# Substitutions in a minibinder against a Flavobacteriaceae DUF4402 domain-containing protein

Target, a DUF4402 domain-containing protein from Flavobacteriaceae: MKKITLILLVSLISGTAFAQNSVTGEAQVNAEIVSPLGIASSGVLNFGTFTTSVNDATIVILPDGSEKNFSETDMVLPGDVFSVPTFTVTKSDNVAYSLELDVVDSPTLGENTLSLTNLTSTAGSANNSATSFTVGGTLNVPSDAAEGIYEGEVQVTVSYE

Starting minibinder: QSPYSEEDMVYFWVRDKDGEFVVHKLYRELAQRIEPEMKEAYPEVRQVSKEEYKILREERKELKKEENQ

Co-folded model of the target and the binder:
Amino acid sequence: MKKITLILLVSLISGTAFAQNSVTGEAQVNAEIVSPLGIASSGVLNFGTFTTSVNDATIVILPDGSEKNFSETDMVLPGDVFSVPTFTVTKSDNVAYSLELDVVDSPTLGENTLSLTNLTSTAGSANNSATSFTVGGTLNVPSDAAEGIYEGEVQVTVSYE
Amino acid sequence: QSPYSEEDMVYFWVRDKDGEFVVHKLYRELAQRIEPEMKEAYPEVRQVSKEEYKILREERKELKKEENQ
């Protein structure tokens, strides 16, 4: 019995163990992390102070807040002010978003309601990359609208495309 | 409901710089704020009765109708 013969036998047994046919499969793990889509607002859509016309009328605020246009001049009061809200979008770089504008609560005073229509923005409805935009709209003022302070709410929904 | 009754309303006749007249119905608190600005901006500002306001409003409506014809 020689130590060399035992080493060779162990080597053959070890060689046989390493020569066993095993198959290995591998699968890659992938994960993608994107920034959450977020939106915040500041300011208000403020149509200012005006009176009723002898006719049913409209007031249009351009989405960039540059103009307020009355359909009837007898609505106009001096010292008038107006504003548009600013919306700030938090998103991943190089990812476009789509935009939807909705009137959640029509401008209301007690049981009296005005129609707010034609919401517009400085951002388009799709393929937007801007991190901020502003919103305008059209207020419909009947000739018999009740006097007072009307309050409403608009909603902006942003979605990744 | 409006928080303002008819007794809280103040009525104005206003002549602008172009000689056009308009009439306004304003609740009292607003009228107190706006009247000084109107008197500064326009050559004629006159408070009128509710009855005068109704007549003048109808005259303004007829004038606007004729301008659009």

All structures and outcomes described here were predicted computationally, and none was measured experimentally.

## L26H and L30D

L26H replaced a second-strand leucine that packed against target Thr51 and Leu77, and L30D a first-helix leucine resting on target Thr49. Predicted binding deteriorated sharply, and the starting design remained the running best. The variant could not be placed reliably on the target, possibly because polar side chains suited this largely nonpolar contact poorly.

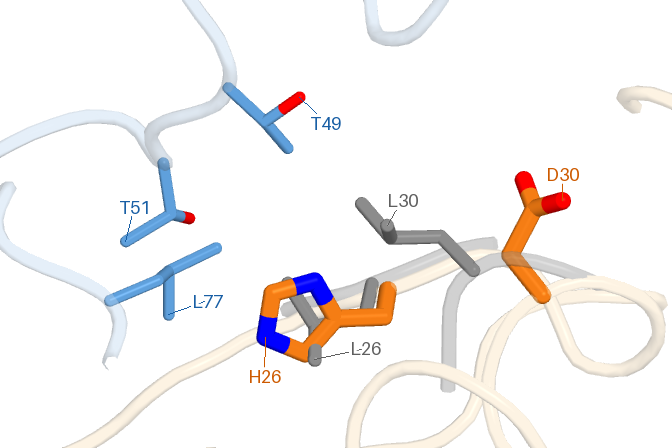
L26H and L30D overlaid on the earlier pose near target Thr49, Thr51 and Leu77, with old side chains gray, new ones orange and target residues blue. These views use one predicted model apiece and draw its polar contacts as dashes; the discussion ignores those that don't recur across predictions.

## I34V and A41S

I34V shortened a first-helix side chain lying against target Pro78, while A41S added a hydroxyl to a residue that only grazed that proline. Predicted affinity was essentially unchanged, and neither substitution was kept. Val34 packed against target Leu77 and Pro78, and Ser41 stayed peripheral, suggesting that a smaller hydrophobic residue sufficed at position 34.

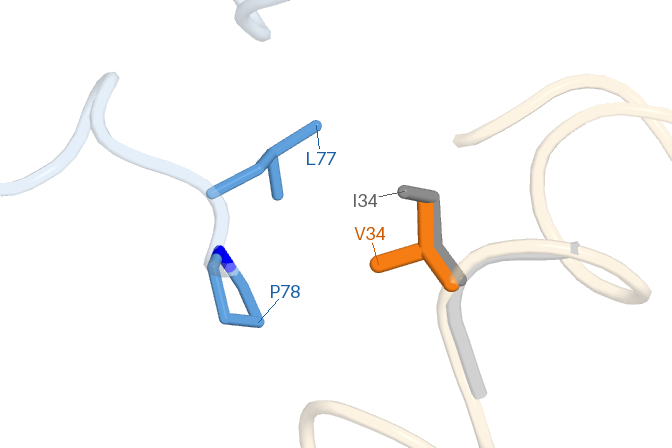
I34V beside target Leu77 and Pro78.

## Q1E and Y4K

Q1E and Y4K altered the binder's N-terminal loop, where Gln1 brushed target residues Leu109 to Asn112 and Tyr4 lay against target Gly148. The variant was predicted to bind about as well as the running best and was set aside. Glu1 and Lys4 formed backbone hydrogen bonds with target Gly110 and Glu147, respectively, while binder Ser2 lost its bond to Glu147. The loop apparently exchanged contacts without net benefit.

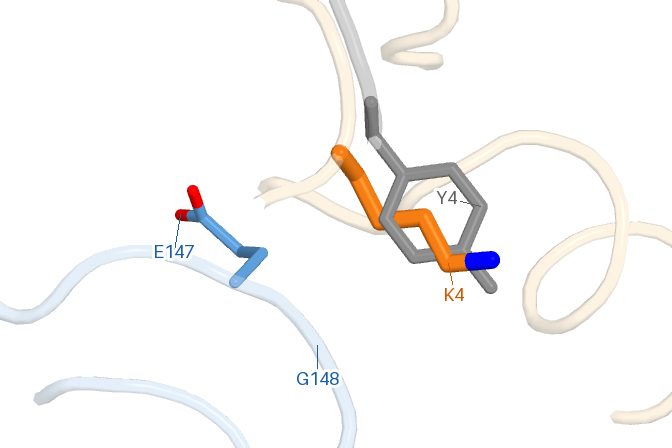
Y4K beside target Glu147 and Gly148.

## Y4H and M9E

Y4H replaced the tyrosine on target Gly148, and M9E a first-strand methionine that packed against target Glu147. Modelled binding deteriorated greatly, so both were discarded. No dependable binding geometry emerged. A carboxylate next to Glu147 could have been repulsive, although the effect of His4 could not be separated.

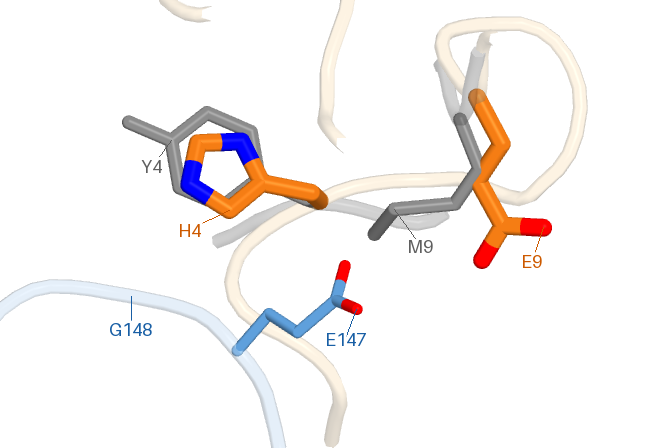
Y4H and M9E near target Glu147 and Gly148.

## S2E and K61E

S2E removed the serine that hydrogen-bonded to the backbone of target Glu147, and K61E reversed the charge of a second-helix residue lying on target Val54. Computed affinity turned out much the same, leaving the starting design in place. Glu2 only grazed target Leu109, but binder Gln1 and Tyr4 gained backbone bonds to target Gly110 and Glu147, and binder Pro3 reached target Ala146. Glu61 still packed on Val54, a contact that seemed indifferent to charge.

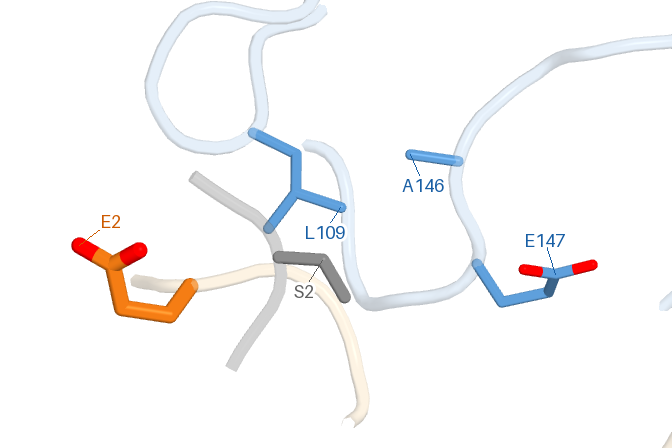
S2E with target Leu109, Ala146 and Glu147.

## R33K and R57M

R33K changed a first-helix residue at the edge of target Thr49. R57M replaced a second-helix arginine that packed against target Val54 and hydrogen-bonded to the backbones of target Ser53 and Ser143. The variant was a far weaker predicted binder than the running best and was dropped. Its placement was uncertain, plausibly because the methionine side chain could not donate the arginine's hydrogen bonds.

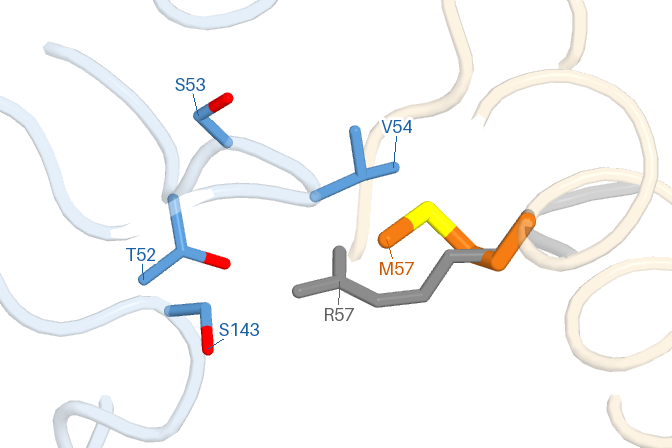
R57M overlaid on the earlier pose near target Thr52, Ser53, Val54 and Ser143.

## S2K and D16M

S2K replaced the serine bonded to the backbone of target Glu147, and D16M a first-strand aspartate with no persistent target contact. Predicted binding improved greatly, and this variant became the running best. Lys2 merely brushed target Leu109, and Met16 made no lasting contact. Binder Pro3 gained packing on target Ala146, and binder Tyr4 both packed against Glu147 and bonded to its backbone. Similar shifts had accompanied S2E without benefit, so the contacts did not explain the gain.

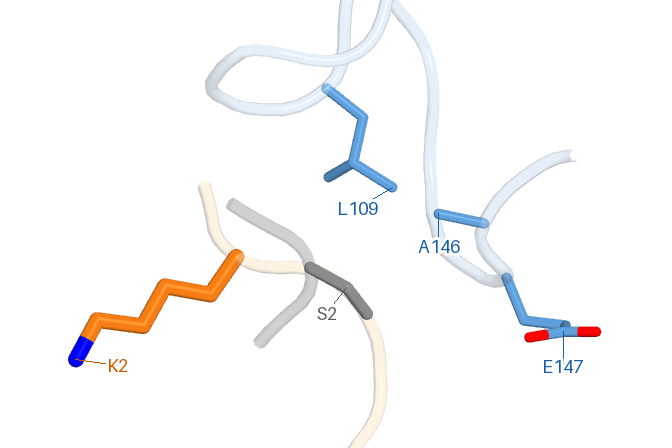
S2K with target Leu109, Ala146 and Glu147.

## V23A and R33M

V23A and R33M changed binder residues that lightly touched target Asp74 and Thr49, respectively. Expected affinity was about unchanged, and neither was retained. Both positions lost their marginal contacts. Elsewhere, binder Glu20 gained a hydrogen bond to target Thr73, while binder His24 and Lys25 lost contacts with target Thr51. The tolerance of Met33 suggested that R57M had been the more damaging partner of R33K.

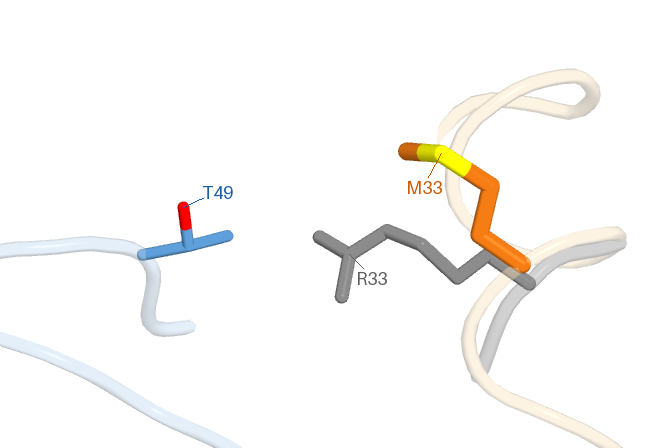
R33M near target Thr49.

## S5K and R60E

S5K changed a loop serine that made no lasting target contact, and R60E a second-helix arginine packed against target Val54. The variant was a stronger predicted binder than the running best and replaced it. Lys5 also lacked a steady contact, whereas Glu60 packed against Val54 and target Asp74, and binder Lys64 settled onto both. This added packing may have outweighed the proximity of like charges on Glu60 and Asp74, though neither substitution was tested alone.

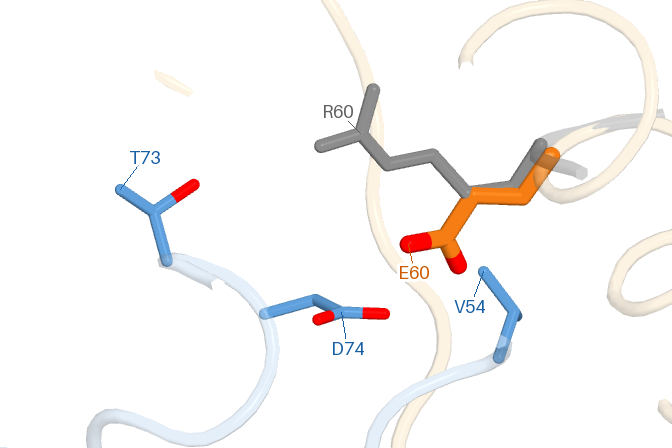
R60E with target Val54, Thr73 and Asp74.

## E60F and K64I

E60F and K64I introduced hydrophobic residues at two helix positions that packed against target Val54 and Asp74. Modelled binding deteriorated, and the pair was rejected. Phe60 kept both contacts, but Ile64 only skimmed target Val54 and Asn55, and binder Arg57 lost its bonds to target Ser53 and Ser143. These losses probably exceeded any benefit from removing the charge beside Asp74.

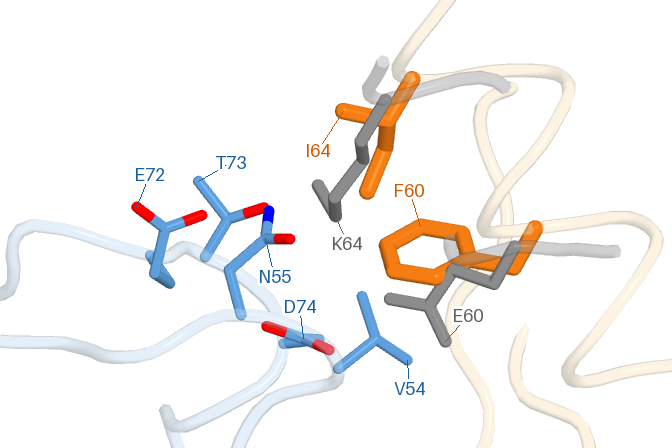
E60F and K64I with target Val54, Asn55, Glu72, Thr73 and Asp74.

## H24Y and E60Y

H24Y replaced a second-strand histidine that packed against target Thr51, Asp74 and Leu77 and hydrogen-bonded to Thr51 and the Asp74 backbone. E60Y replaced the glutamate on target Val54 and Asp74. Predicted affinity turned out lower, so the running best stood. Tyr24 kept Leu77 and bonded to the backbone of target Val76, but lost Thr51 and Asp74. Tyr60 added a bond to target Thr73, while binder Arg57 lost its bond to target Ser143. As with Phe60, an aromatic ring may have disturbed the helix's seating.

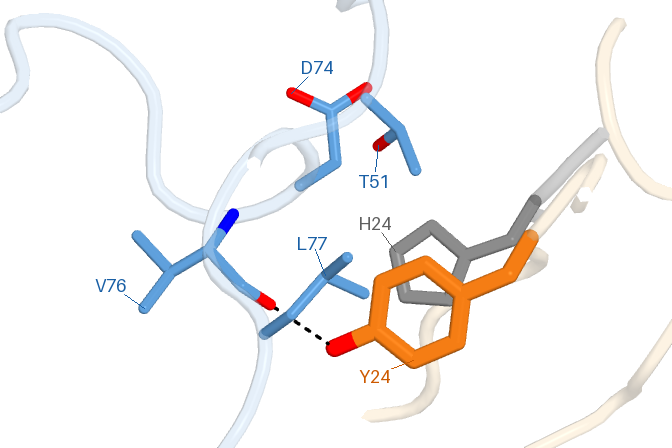
H24Y with target Thr51, Asp74, Val76 and Leu77.

## Q1T and Y4K

Q1T changed the residue whose backbone bonded to target Gly110. Y4K replaced the tyrosine that covered target Glu147 and Gly148 and bonded to the Glu147 backbone. The variant was predicted to bind more weakly than the running best and was not kept. Thr1 lost its bond, Lys4 retained Glu147 but left Gly148, and binder Pro3 and His24 lost target Ala146 and Asp74, respectively. Because Y4K had been tolerated earlier, the cost may have depended on Thr1 or the changed background.

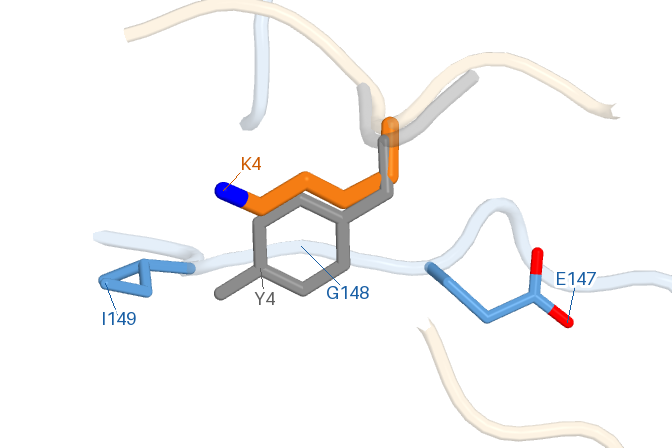
Y4K with target Glu147, Gly148 and Ile149.

## H24K and E37D

H24K replaced the histidine contacting target Thr51, Asp74 and Leu77, and E37D shortened a first-helix residue lying on target Pro78. Computed binding improved, and both substitutions were carried forward. Lys24 kept the packing on Thr51 and Leu77 and hydrogen-bonded to Thr51 and to the backbones of target Asp74 and Val76. Its flexible chain and terminal amine plausibly suited this cluster of oxygen atoms, although Asp37, still on Pro78, may also have contributed.

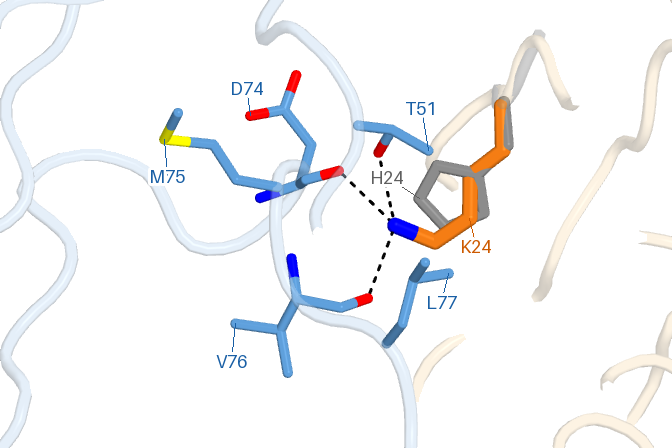
H24K with target Thr51, Asp74, Met75, Val76 and Leu77.

## P3E and Y4M

P3E replaced the proline packed against target Leu109 and Ala146, and Y4M the tyrosine on target Glu147 and Gly148. Predicted affinity was far lower, and both were discarded. Glu3 only grazed Leu109, while Met4 kept the packing but lost the backbone bond to Glu147. The rigid, nonpolar proline may have been holding the loop in position.

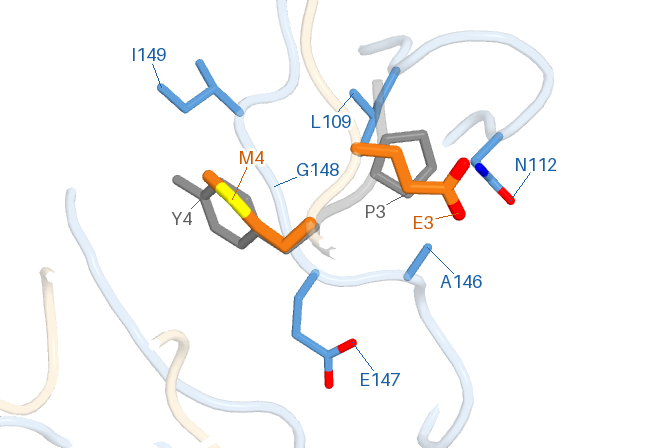
P3E and Y4M with target Leu109, Asn112 and Ala146 to Ile149.

## P3A and A41K

P3A again changed the proline on target Leu109 and Ala146, while A41K lengthened a residue at the rim of target Pro78. The variant was a much weaker predicted binder than the running best and was dropped. It had no well-defined position on the target. This was consistent with a need for Pro3, though Lys41 could also have interfered.

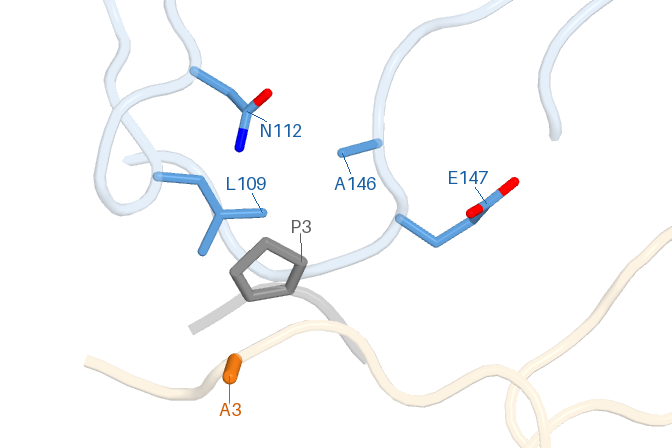
P3A overlaid on the earlier pose near target Leu109, Asn112, Ala146 and Glu147.

## K2M and R57Q

K2M changed the lysine brushing target Leu109, and R57Q the arginine that lay on target Val54 and bonded to the backbones of target Ser53 and Ser143. Modelled binding deteriorated, leaving the running best unchanged. Met2 remained peripheral. Gln57 kept Val54 but made neither bond, and binder Lys24 lost its bond to target Thr51. Glutamine probably lacked the reach of arginine's guanidinium group.

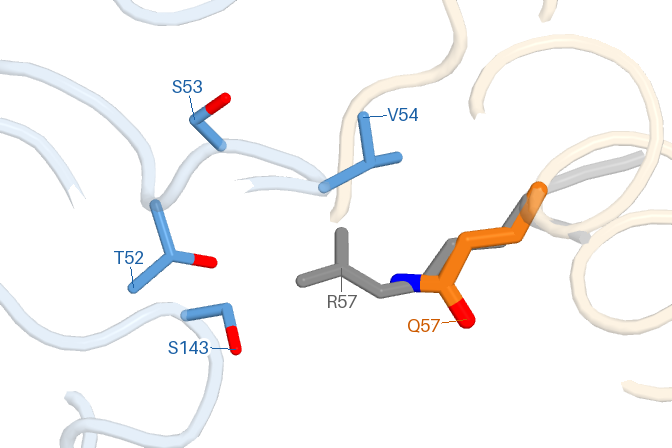
R57Q with target Thr52, Ser53, Val54 and Ser143.

## K25S and L26S

K25S replaced a second-strand lysine that formed a salt bridge with target Glu147, and L26S the leucine on target Thr51 and Leu77. Expected affinity fell steeply, and neither was kept. No trustworthy complex was obtained. Serine was presumably too short to supply either interaction, and it lacked the lysine's charge.

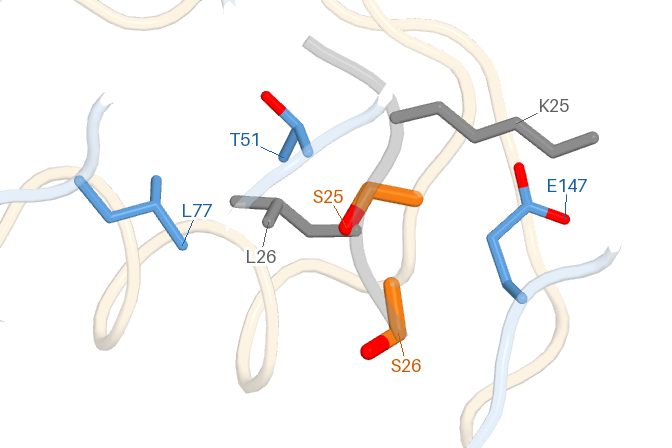
K25S and L26S overlaid on the earlier pose near target Thr51, Leu77 and Glu147.

## L26I and D37Y

L26I substituted an isomer for the leucine on target Thr51 and Leu77, and D37Y enlarged the residue on target Pro78. The variant was predicted to bind far more weakly than the running best and was rejected. Its orientation on the target was unresolved. Isoleucine's branching near the backbone, tyrosine's bulk, or both may have spoiled the fit.

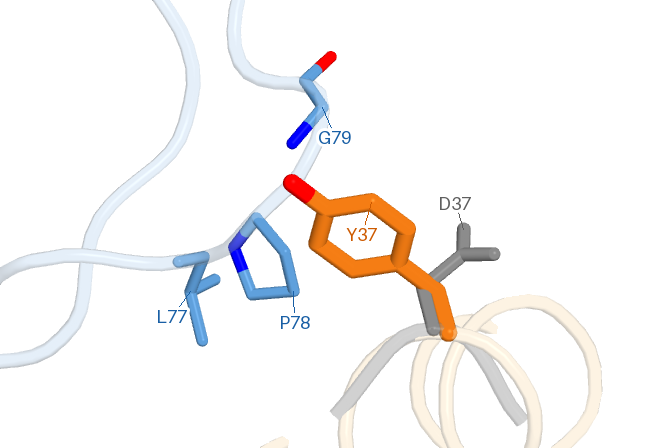
D37Y overlaid on the earlier pose near target Leu77, Pro78 and Gly79.

## L30I and D37W

L30I changed the leucine resting on target Thr49, and D37W the aspartate against target Pro78. Predicted binding deteriorated markedly, so both were discarded. The variant again lacked a reliable placement. A large ring at position 37 may have crowded Pro78, but both aromatic replacements had accompanied a leucine-to-isoleucine change, leaving the cause open.

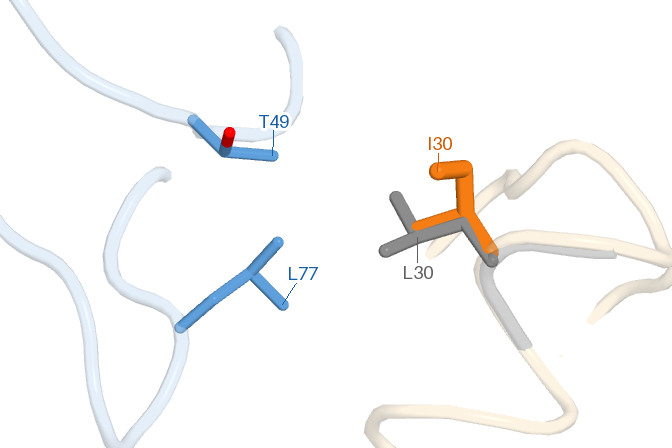
L30I overlaid on the earlier pose near target Thr49 and Leu77.

## Final design and the target's preferences

The best design overall carried S2K, S5K, D16M, H24K, E37D and R60E. It was predicted to bind far better than the starting design, with a confidently modelled interface.

Final minibinder: QKPYKEEDMVYFWVRMKDGEFVVKKLYRELAQRIEPDMKEAYPEVRQVSKEEYKILREEEKELKKEENQ

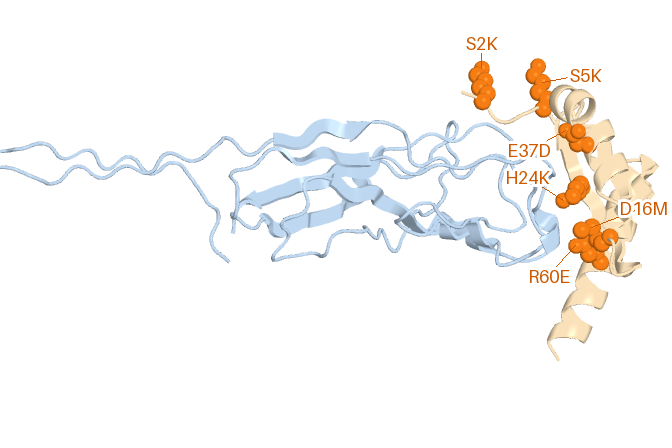
The final complex, with the target pale blue, the binder pale orange and side chains that differ from the start shown as orange spheres.

The predictions favored binder Leu26 and Leu30 against target Thr49, Thr51 and Leu77, with hydrophobic Ile34 and Met38 and a small residue such as Asp37 around target Pro78. They favored long, positively charged hydrogen-bond donors at two sites: binder Lys24 among target Thr51, Asp74 and Val76, and binder Arg57 at the backbones of target Ser53 and Ser143. Binder Glu60 and Lys64 supplied flexible packing on target Val54 and Asp74. Binder Pro3 covered target Leu109 and Ala146, while binder Tyr4, Met9 and positively charged Lys25 surrounded target Glu147.

The predictions disfavored replacing binder Pro3, Leu26, Leu30 or Arg57, removing the charge at position 25, adding an acid at position 9, and placing large aromatic residues at positions 24, 37 or 60. Because all substitutions were made in pairs, these preferences for individual positions remained inferences.